# Fitting an antibody to a mixed surface on YtxJ

A surface that mixes charged and hydrophobic groups asks a binder to cover the oily patches without stranding a charge away from water. The site on the bacillithiol system redox-active protein YtxJ, from Bacillales, posed this problem: aromatic and aliphatic side chains on its helices and strands lay beside loops rich in acids. Every structure and binding effect described here was computed, and none was measured.

The target sequence: MGGKRVKKIAEQKQLFDAIEENGEILLFKNSTTCPISSNAFDEFKAFATEHPEVPVYYLNVQEARPLSEYVATYWDVKHESPQALLLTASEAKWHTSHSDITEQTLEKTIL

The starting antibody Fv: VH: EVQLVQSGAEVKKPGASVKVSCKASGYTLTSGRIHWVRQAPGQGLEWIGGINRSNGSAKYRQKFQGRVTMTADTSTSTVYMELSSLRSEDTAVYYCARFGYFHQKKKSSTDRNVWGQGTLVTVSS VL: DVQVTQSPSSLSASVGDRVTITCRSSQSLLNYGPATVLSWYLHKPGKAPQLLIYEVSNRASGVPDRFSGSGSGTDFTLTISSLQPEDFATYYCMQKFGTLYTFGQGTKVEIK

A model of the two together, with the target as the first chain:
């Protein structure tokens, strides 16, 4: 089961702790009601399984709207779901959304 | 690795505009912010603003609001800074930069703080 | 806009001396985001600025361990434990507050 590599977050403290521990994280914004998000989430989980050294996290937008909004505001990146973001404490180094979230795109960008 | 290469020196008269380019070469992420910083003779470094390359959203220091415009052309991996209504005090070296952090486990150039070589803009009558 | 003030504006020191430069922010950076985004740069004439310290206390790649950073809230310090001839330069702190960045006015370090 792929959940061993992808940690769910819902609160700002969890996000801050993740970045403090790792310096850089890959965050996925998931929509639990969107087929495009479901496909993108499968791609994200496949990437996480193949690359356990990459610190990966996800949030479910429906469960964590304040956190999702905080991410958009603090990193100044328009909210989308599905969305993948490569985050440091100061800036988002990269982001993409929707059907552009593939295992290949993540590997090309992150590794 | 990522390099930022800027356009050449410019000489302008007061009241004119200048447009400086900054091209990312080598491996580059298509998103993230490019910042502009200047140094006038005898002065310190001054942040002007930054642009998100993916959507063209720009933020400027209030001092420059209304005189500066930053744009991005993703097809050429180039950002531009245009400063209008030039005055002699706008004479400076202008830098573009990526404000990254260094992650020791990743040896990717995209994790590095990267600066262009600088562009001298001289404003004289 | 948040202001950042460095002290001193300039200093003169001998090779081997311990040098301390301070940077004060007009607003606290404590708990503003996932980390305090306060950096130190070295700048020499004719060259682009070079990052020394990021997020208060982390040395950038290739930076000698004689450089260290510390601080919290509004007060931050760059220390050079044993000044070397190549350390002649102007030093700047830079802080991020929201989406805006601000440099301190700089500290010129002269050898001798």
């Amino acid at each position: 089961m792929g959940g061993k590599r992808v940690k769910k977050i819902a609160e700002q403290k969890q996000l801050f702790d993740a970045i403090e521990e790792n310096g850089e994280i890959l965050l996925f914004k998931n929509s639990t009601t969107c087929p495009i998000s479901s496909n993108a989430f499968d791609e994200f989980k496949a990437f996480a399984t193949e690359h356990p050294e990459v610190p990966v996290y996800y949030l479910n937008v429906q469960e964590a709207r304040p956190l999702s909004e905080y991410v958009a505001t603090y990193w100044d990146v328009k909210h989308e779901s599905p969305q993948a973001l490569l985050l440091t404490a100061s800036e988002a180094k990269w982001h993409t959304s929707h059907s552009d979230i593939t295992e290949q795109t993540l590997e090309k960008t992150i590794l | 690795e990522v390099q930022l290469v800027q356009s050449g020196a410019e000489v302008k008269k007061p009241g004119a505009s200048v447009k400086v380019s900054c091209k990312a070469s080598g491996y580059t992420l298509t998103s993230g912010r490019i910042h502009w910083v200047r140094q006038a003779p005898g002065q310190g470094l001054e942040w002007i603003g930054g642009i998100n390359r993916s959507n063209g959203s720009a933020k400027y220091r209030q001092k420059f609001q209304g005189r500066v415009t930053m744009t991005a052309d993703t097809s050429t991996s180039t950002v531009y800074m245009e400063l209008s209504s030039l005055r002699s005090e706008d004479t400076a070296v202008y830098y573009c930069a990526r404000f990254g952090y260094f992650h020791q486990k990743k040896k990717s150039s995209t994790d590095r703080n990267v600066w262009g070589q600088g562009t001298l803009v001289t404003v004289s009558s | 806009d948040v202001q950042v003030t460095q002290s001193p504006s300039s200093l003169s020191a001998s090779v081997g001396d311990r040098v301390t430069i301070t940077c004060r922010s007009s607003q606290s950076l404590l708990n503003y985001g996932p980390a305090t985004v306060l950096s130190w740069y070295l700048h020499k004439p004719g060259k682009a600025p070079q990052l020394l310290i990021y997020e208060v206390s982390n040395r950038a790649s290739g930076v000698p361990d004689r450089f260290s950073g510390s601080g919290s809230g509004t007060d931050f310090t760059l220390t050079i434990s044993s000044l070397q001839p190549e350390d002649f330069a102007t030093y700047y702190c830079m802080q991020k507050f929201g989406t805006l960045y601000t440099f301190g006015q700089g500290t010129k370090v002269e050898i001798k």

Antibody residues are marked VH or VL, and all others belong to the target. Numbering runs sequentially along each chain. Each trial was compared with the parent, the best design up to that point.

## The target's Ser90 loop and helical patch

Trial 1 combined VH histidine 35 to phenylalanine with VL lysine 96 to histidine, and gave a far poorer predicted binder. In the parent, VH His35 hydrogen-bonded to Glu91, while VL Lys96 lay against Ser90 in the same target loop. Phenylalanine cannot supply that bond, which may have mattered, but the variant could not be placed reliably and neither mutation was tested alone.

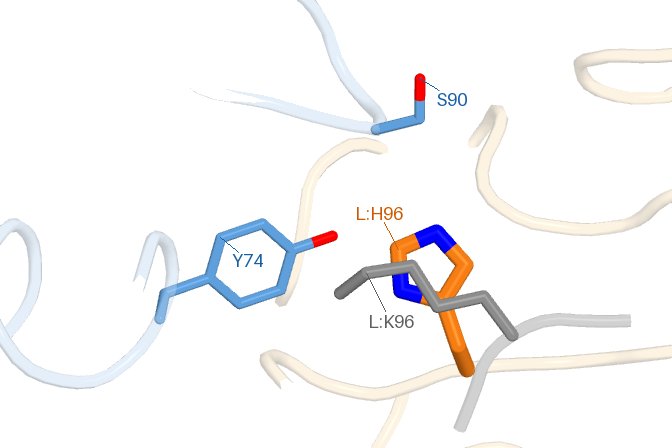
VL lysine 96 to histidine near Tyr74 and Ser90, with the old side chain gray, the new one orange and target residues blue. Only one of the repeated predictions is pictured each time, with dashes for its possible hydrogen bonds; only those that persist from model to model count as bonds in the text.

In trial 2, VL valine 37 to tyrosine and VL lysine 96 to arginine also made a much poorer predicted binder. Both original residues touched Ser90. Larger replacements may have crowded that loop, although no dependable model of the complex emerged to show it.

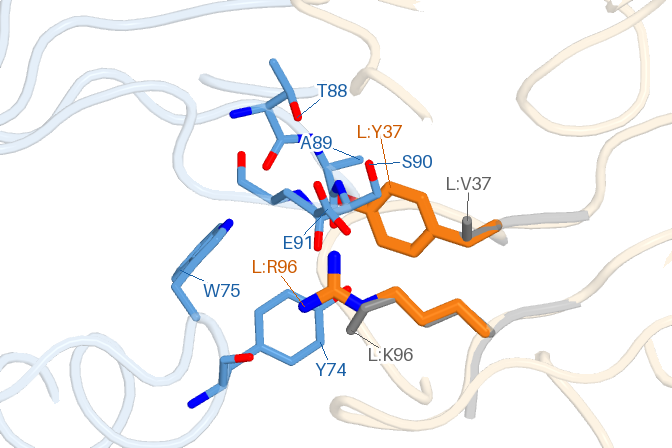
VL valine 37 to tyrosine and lysine 96 to arginine, overlaid on the parent's pose near Tyr74, Ala89, Ser90 and Glu91.

Trial 3 changed VL proline 34 to glycine, and predicted binding fell sharply. This CDR-L1 proline had nestled against Ala89 and a helical patch formed by Phe16, Ile19, Tyr74 and Trp75. The variant's position was uncertain, but glycine probably sacrificed both the ring's nonpolar surface and its restraint on the backbone.

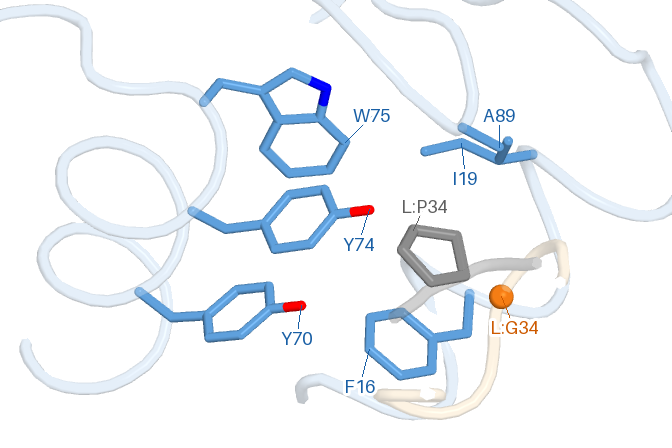
VL proline 34 to glycine, overlaid on the parent's pose beside Phe16, Ile19, Tyr74, Trp75 and Ala89.

## CDR-H3, CDR-L3 and CDR-H2

Trial 4, VH lysine 107 to phenylalanine, produced a better predicted binder and became the parent. The lysine, in CDR-H3, had found no lasting partner, whereas the phenylalanine settled against Glu24, Val54, Pro55 and Ile110. Covering this largely nonpolar patch with a ring likely explained the gain. Elsewhere, VH Ser31 began to pack against His95, and hydrogen bonds formed from the VH Tyr101 backbone to Lys93 and from VH Lys105 to the Glu20 backbone.

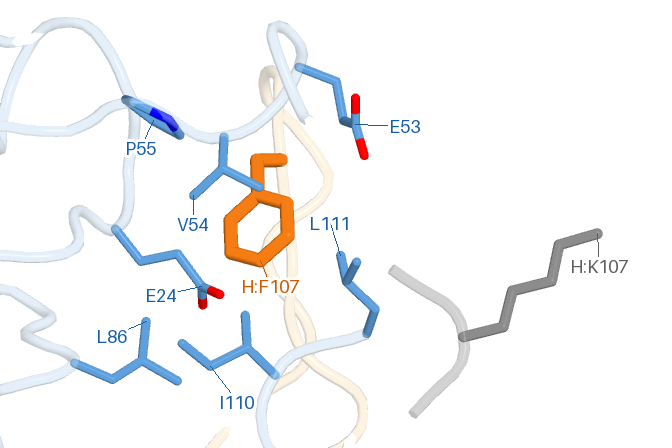
VH lysine 107 to phenylalanine near Glu24, Val54, Pro55 and Ile110, with the old binder overlaid on the new pose.

Trial 5 paired VH serine 54 to threonine with VL tyrosine 101 to leucine. The result was a far poorer predicted binder, with no trustworthy placement on the target. VH Ser54 had hydrogen-bonded to His95, and VL Tyr101 had both touched and hydrogen-bonded to Glu91. Threonine keeps a hydroxyl while leucine has none, so the loss at Glu91 was a plausible but unproven cause.

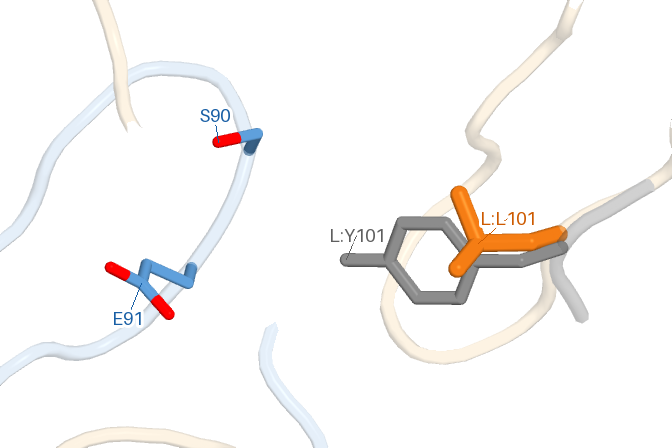
VL tyrosine 101 to leucine beside Ser90 and Glu91.

With VH asparagine 55 to glutamate and VH arginine 98 to tyrosine, trial 6 yielded a better predicted binder, and both mutations were carried forward. VH Asn55 had only grazed Lys78. The glutamate packed against Lys78 and His95 and hydrogen-bonded to the Lys78 backbone. VH Tyr98, in contrast, gave up the arginine's bond to the Lys93 backbone.

The surrounding contacts shifted too. VH Leu29 reached Lys93, VH Arg33 bonded to the Asp76 backbone and VL Tyr32 met Tyr74, while the hydrogen bonds gained in trial 4 and the packing of VH His35 against Glu91 disappeared. The benefit could be assigned only to the pair.

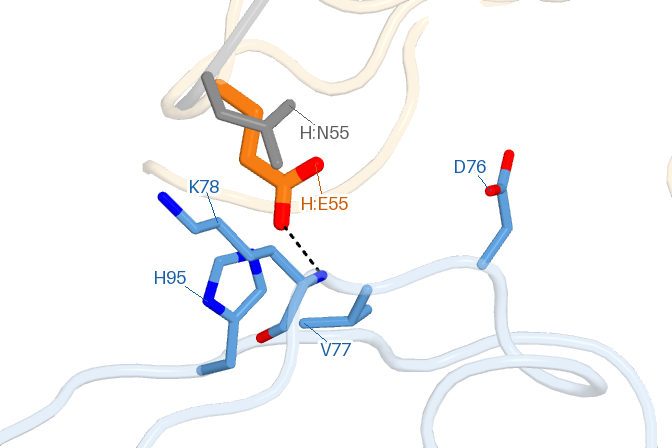
VH asparagine 55 to glutamate near Asp76, Val77, Lys78 and His95.

## The tip of CDR-L1

Trial 7 took VL proline 34 to glutamate and was a far poorer predicted binder. The glutamate still touched Phe16 and Tyr74, and it added packing and a hydrogen bond with Tyr70. However, it left Ile19, Trp75 and Ala89, VL Tyr32 came away from Tyr74, and VH Ser31 shifted its packing from His95 to Trp94. A new hydrogen bond apparently could not repay the loss of a close nonpolar fit.

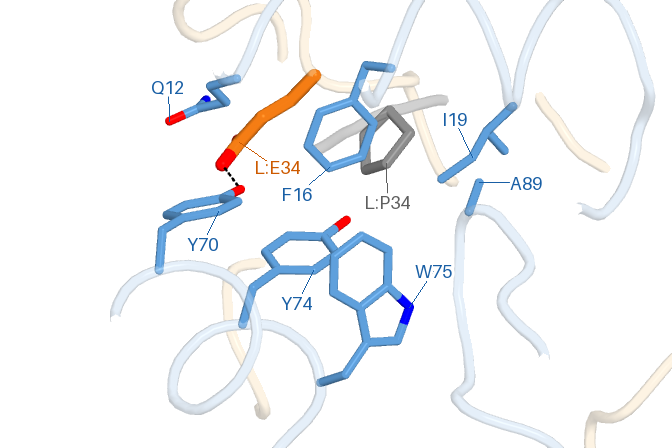
VL proline 34 to glutamate among Phe16, Ile19, Tyr70, Tyr74 and Trp75.

VL proline 34 to aspartate, in trial 8, likewise gave a much poorer predicted binder. Its contacts could not be modelled with confidence. A carboxylate probably suited the hydrophobic patch badly, but uncharged glycine had also fared poorly, which pointed to the missing proline ring as the shared cause.

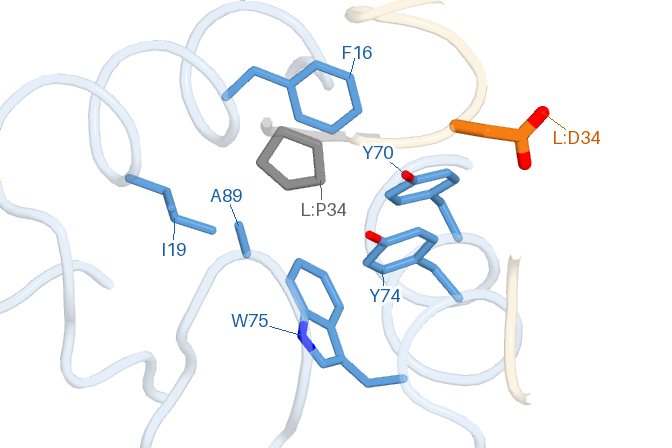
VL proline 34 to aspartate, overlaid on the parent's pose near Phe16, Ile19, Tyr74 and Trp75.

## Around the target's Lys93 and Trp94

Trial 9 introduced VH histidine 103 to glutamate and VH aspartate 111 to alanine, making a poorer predicted binder. VH His103 had rested on Gly23 and VH Asp111 had formed a salt bridge with Lys93, but neither replacement held a steady contact. VH Asn52 also lost its hydrogen bond to His95, and VH Ser31 moved its packing to Trp94. Removing the bridge or bringing an acid toward Glu24 could each have contributed.

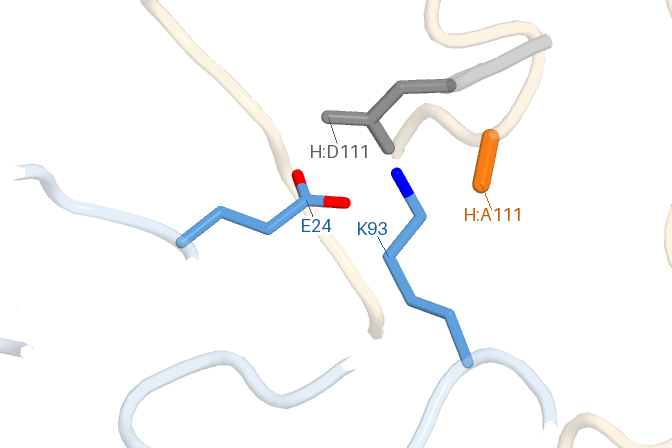
VH aspartate 111 to alanine near Glu24 and Lys93.

In trial 10, VH leucine 29 to serine left predicted binding about the same, and the parent was kept. The CDR-H1 leucine had lain across Lys93, Trp94 and Thr109, while serine merely brushed the last two. The contacts did not explain why losing this packing cost so little.

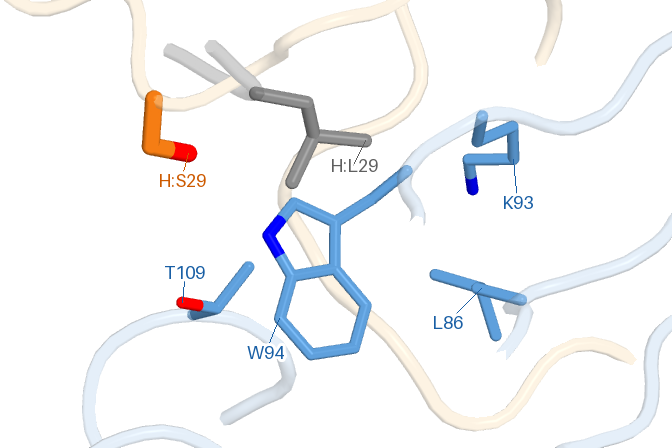
VH leucine 29 to serine beside Leu86, Lys93, Trp94 and Thr109.

Trial 11 returned VH tyrosine 98 to arginine and changed VL valine 37 to glutamate. This was a far poorer predicted binder. The arginine formed a salt bridge with Glu91, but Glu91 lost its hydrogen bond to VH His35 and now lay near the like charge of VH Asp111. VL Glu37 kept the valine's contact with Ser90 but not with Ala89. VH Ser108 gained a bond to Lys93, while VH Arg33 lost its bond to the Asp76 backbone. The disturbance to the polar network seemed to outweigh the new bridge.

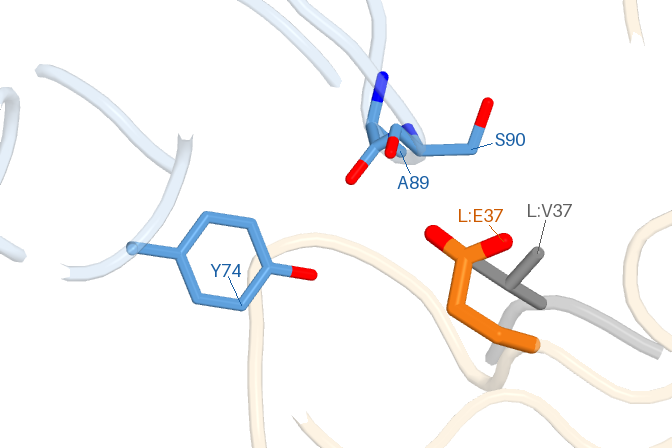
VL valine 37 to glutamate near Tyr74, Ala89 and Ser90.

VH tyrosine 98 to phenylalanine and VH serine 108 to glycine made trial 12 a comparable predicted binder, and neither was retained. VH Tyr98 had only skimmed Lys93, as VH Ser108 had Glu24 and Ile110, so little was presumably at stake when those contacts faded. VH His35 regained its packing against Glu91, and VL Val37 drew away from Ala89.

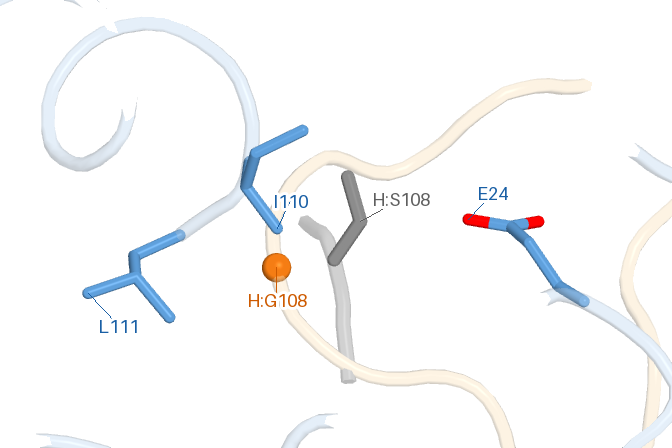
VH serine 108 to glycine near the target's Glu24, Ile110 and Leu111.

## CDR-L1, CDR-H1 and CDR-H3

Trial 13 joined VL glycine 33 to tryptophan with VL proline 34 to asparagine, and predicted binding was far poorer. VL Gly33 had sat at the fringe of Phe16, Tyr70 and Tyr74, next to the proline's patch. The variant had no reliable pose. Since losing the proline had been costly in each earlier case, the tryptophan's own effect remained unknown.

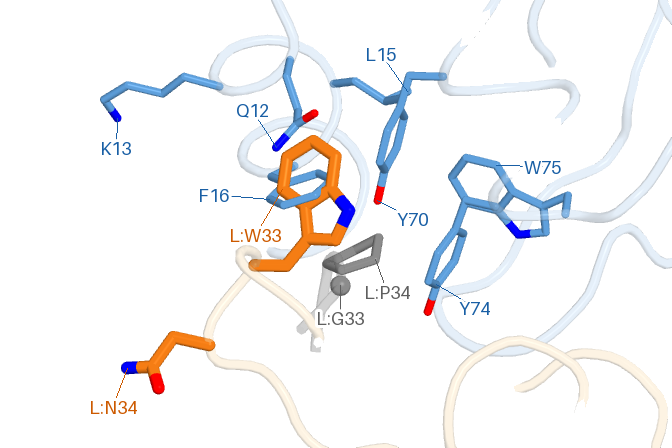
VL glycine 33 to tryptophan and proline 34 to asparagine, overlaid on the parent's pose near Phe16, Tyr70, Tyr74 and Trp75.

Trial 14 combined VH tyrosine 27 to aspartate with VH phenylalanine 102 to serine. It was a better predicted binder and became the parent. Neither aromatic residue had engaged the target steadily, and nor did VH Asp27. VH Ser102, however, fitted against Thr88, and VH Thr28 gained a hydrogen bond to the Thr109 backbone. Shedding unused bulk may have let the loops settle closer, though the two effects were not separated.

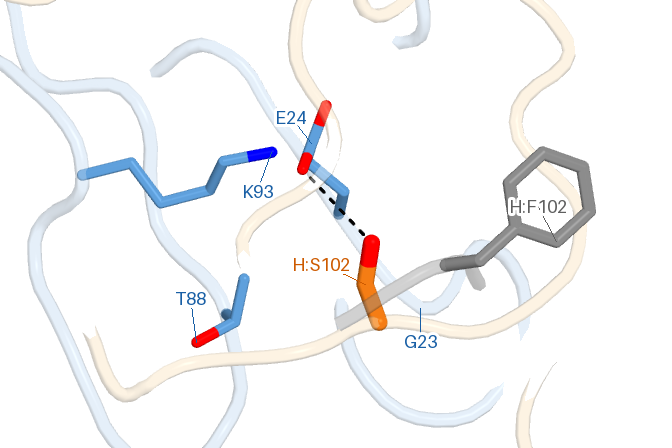
VH phenylalanine 102 to serine near Gly23, Glu24, Thr88 and Lys93, with the old binder overlaid on the new pose.

Changing VH leucine 29 to valine in trial 15 gave a poorer predicted binder. The leucine now spanned Leu86, Lys93, Trp94 and Thr109, and valine kept only Trp94. The contacts gained in trial 14 vanished, although VH Tyr101 reached Ser90 and VH Lys105 reached Asn22. Because the smaller serine had been tolerated, size alone was an unlikely explanation. Valine's branching near the backbone may have displaced the loop, or the leucine may have mattered more in this parent.

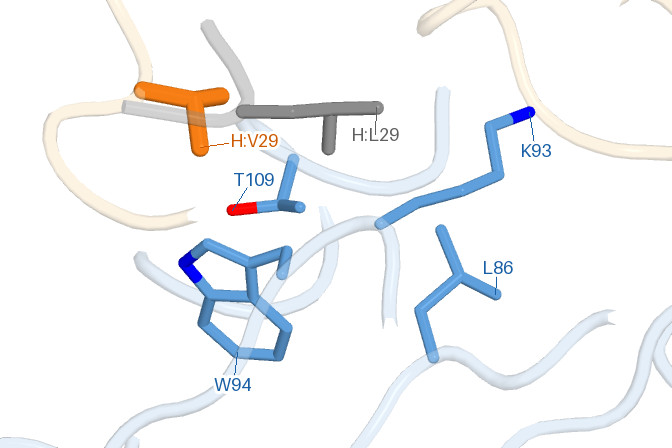
VH leucine 29 to valine beside Leu86, Lys93, Trp94 and Thr109.

Trial 16, VH glycine 100 to glutamate with VL valine 37 to tryptophan, produced a much poorer predicted binder. The glycine had lain just within reach of Thr88, Ser90, Glu91 and Lys93. The glutamate pressed against Glu91 and Lys93, and the tryptophan stayed on Ser90. Among other shifts, VH Phe99 left Glu91 and VH Thr28 lost its bond to Thr109, while VH Lys105 bonded to the Glu21 backbone. Crowding and repulsion between the acids were both plausible causes.

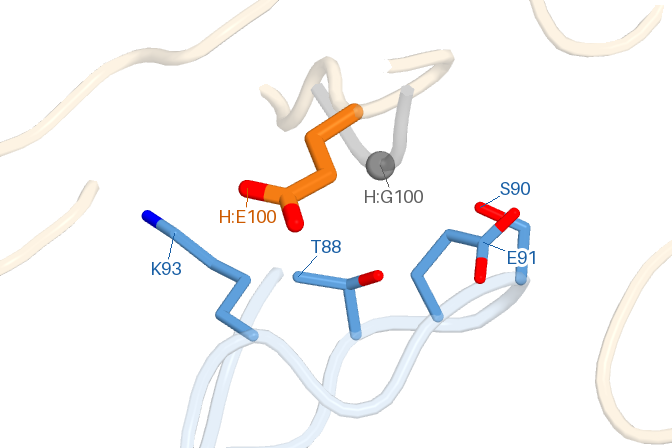
VH glycine 100 to glutamate among Thr88, Ser90, Glu91 and Lys93.

## The whole interface

The best design came from trial 14 and was a far better predicted binder than the start. Its mutations all lay in VH: tyrosine 27 to aspartate, asparagine 55 to glutamate, arginine 98 to tyrosine, phenylalanine 102 to serine and lysine 107 to phenylalanine.

The final sequence: VH: EVQLVQSGAEVKKPGASVKVSCKASGDTLTSGRIHWVRQAPGQGLEWIGGINRSEGSAKYRQKFQGRVTMTADTSTSTVYMELSSLRSEDTAVYYCAYFGYSHQKKFSSTDRNVWGQGTLVTVSS VL: DVQVTQSPSSLSASVGDRVTITCRSSQSLLNYGPATVLSWYLHKPGKAPQLLIYEVSNRASGVPDRFSGSGSGTDFTLTISSLQPEDFATYYCMQKFGTLYTFGQGTKVEIK

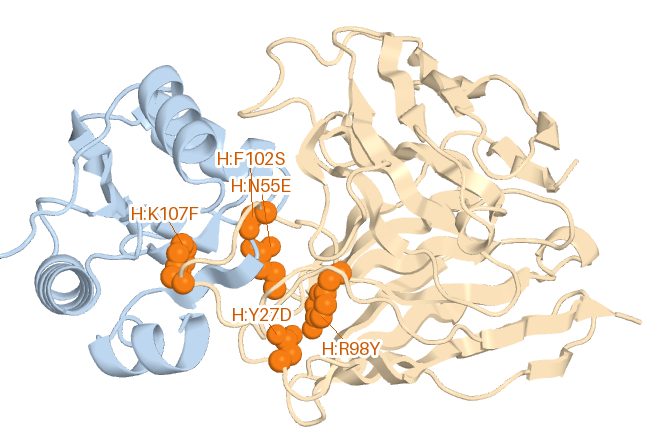
The final complex, with the target pale blue, the binder pale orange and the side chains that differ from the start as orange spheres.

The predictions favored a nonpolar ring on each of two hydrophobic patches: proline at VL 34 against Phe16, Ile19, Tyr74 and Trp75, and phenylalanine at VH 107 against Val54, Pro55 and Ile110. Single mutations supported both choices. At VH 29, beside Trp94, leucine was preferred to valine, although serine was tolerated in an earlier parent.

Evidence for the polar contacts came from paired mutations and was less direct. The favored designs offered Glu91 hydrogen bonds from VH His35 and VL Tyr101, gave His95 the small hydroxyl of VH Ser54, and reached Lys78 with VH Glu55. They also retained VH His103 and Asp111.

Near the loop from Thr88 to Glu91, the predictions favored compact residues such as VH Gly100, VH Ser102 and VL Val37. They argued against adding bulk or acid there, removing the hydrogen-bond partners of Glu91, or replacing VL Pro34 with a flexible or polar residue.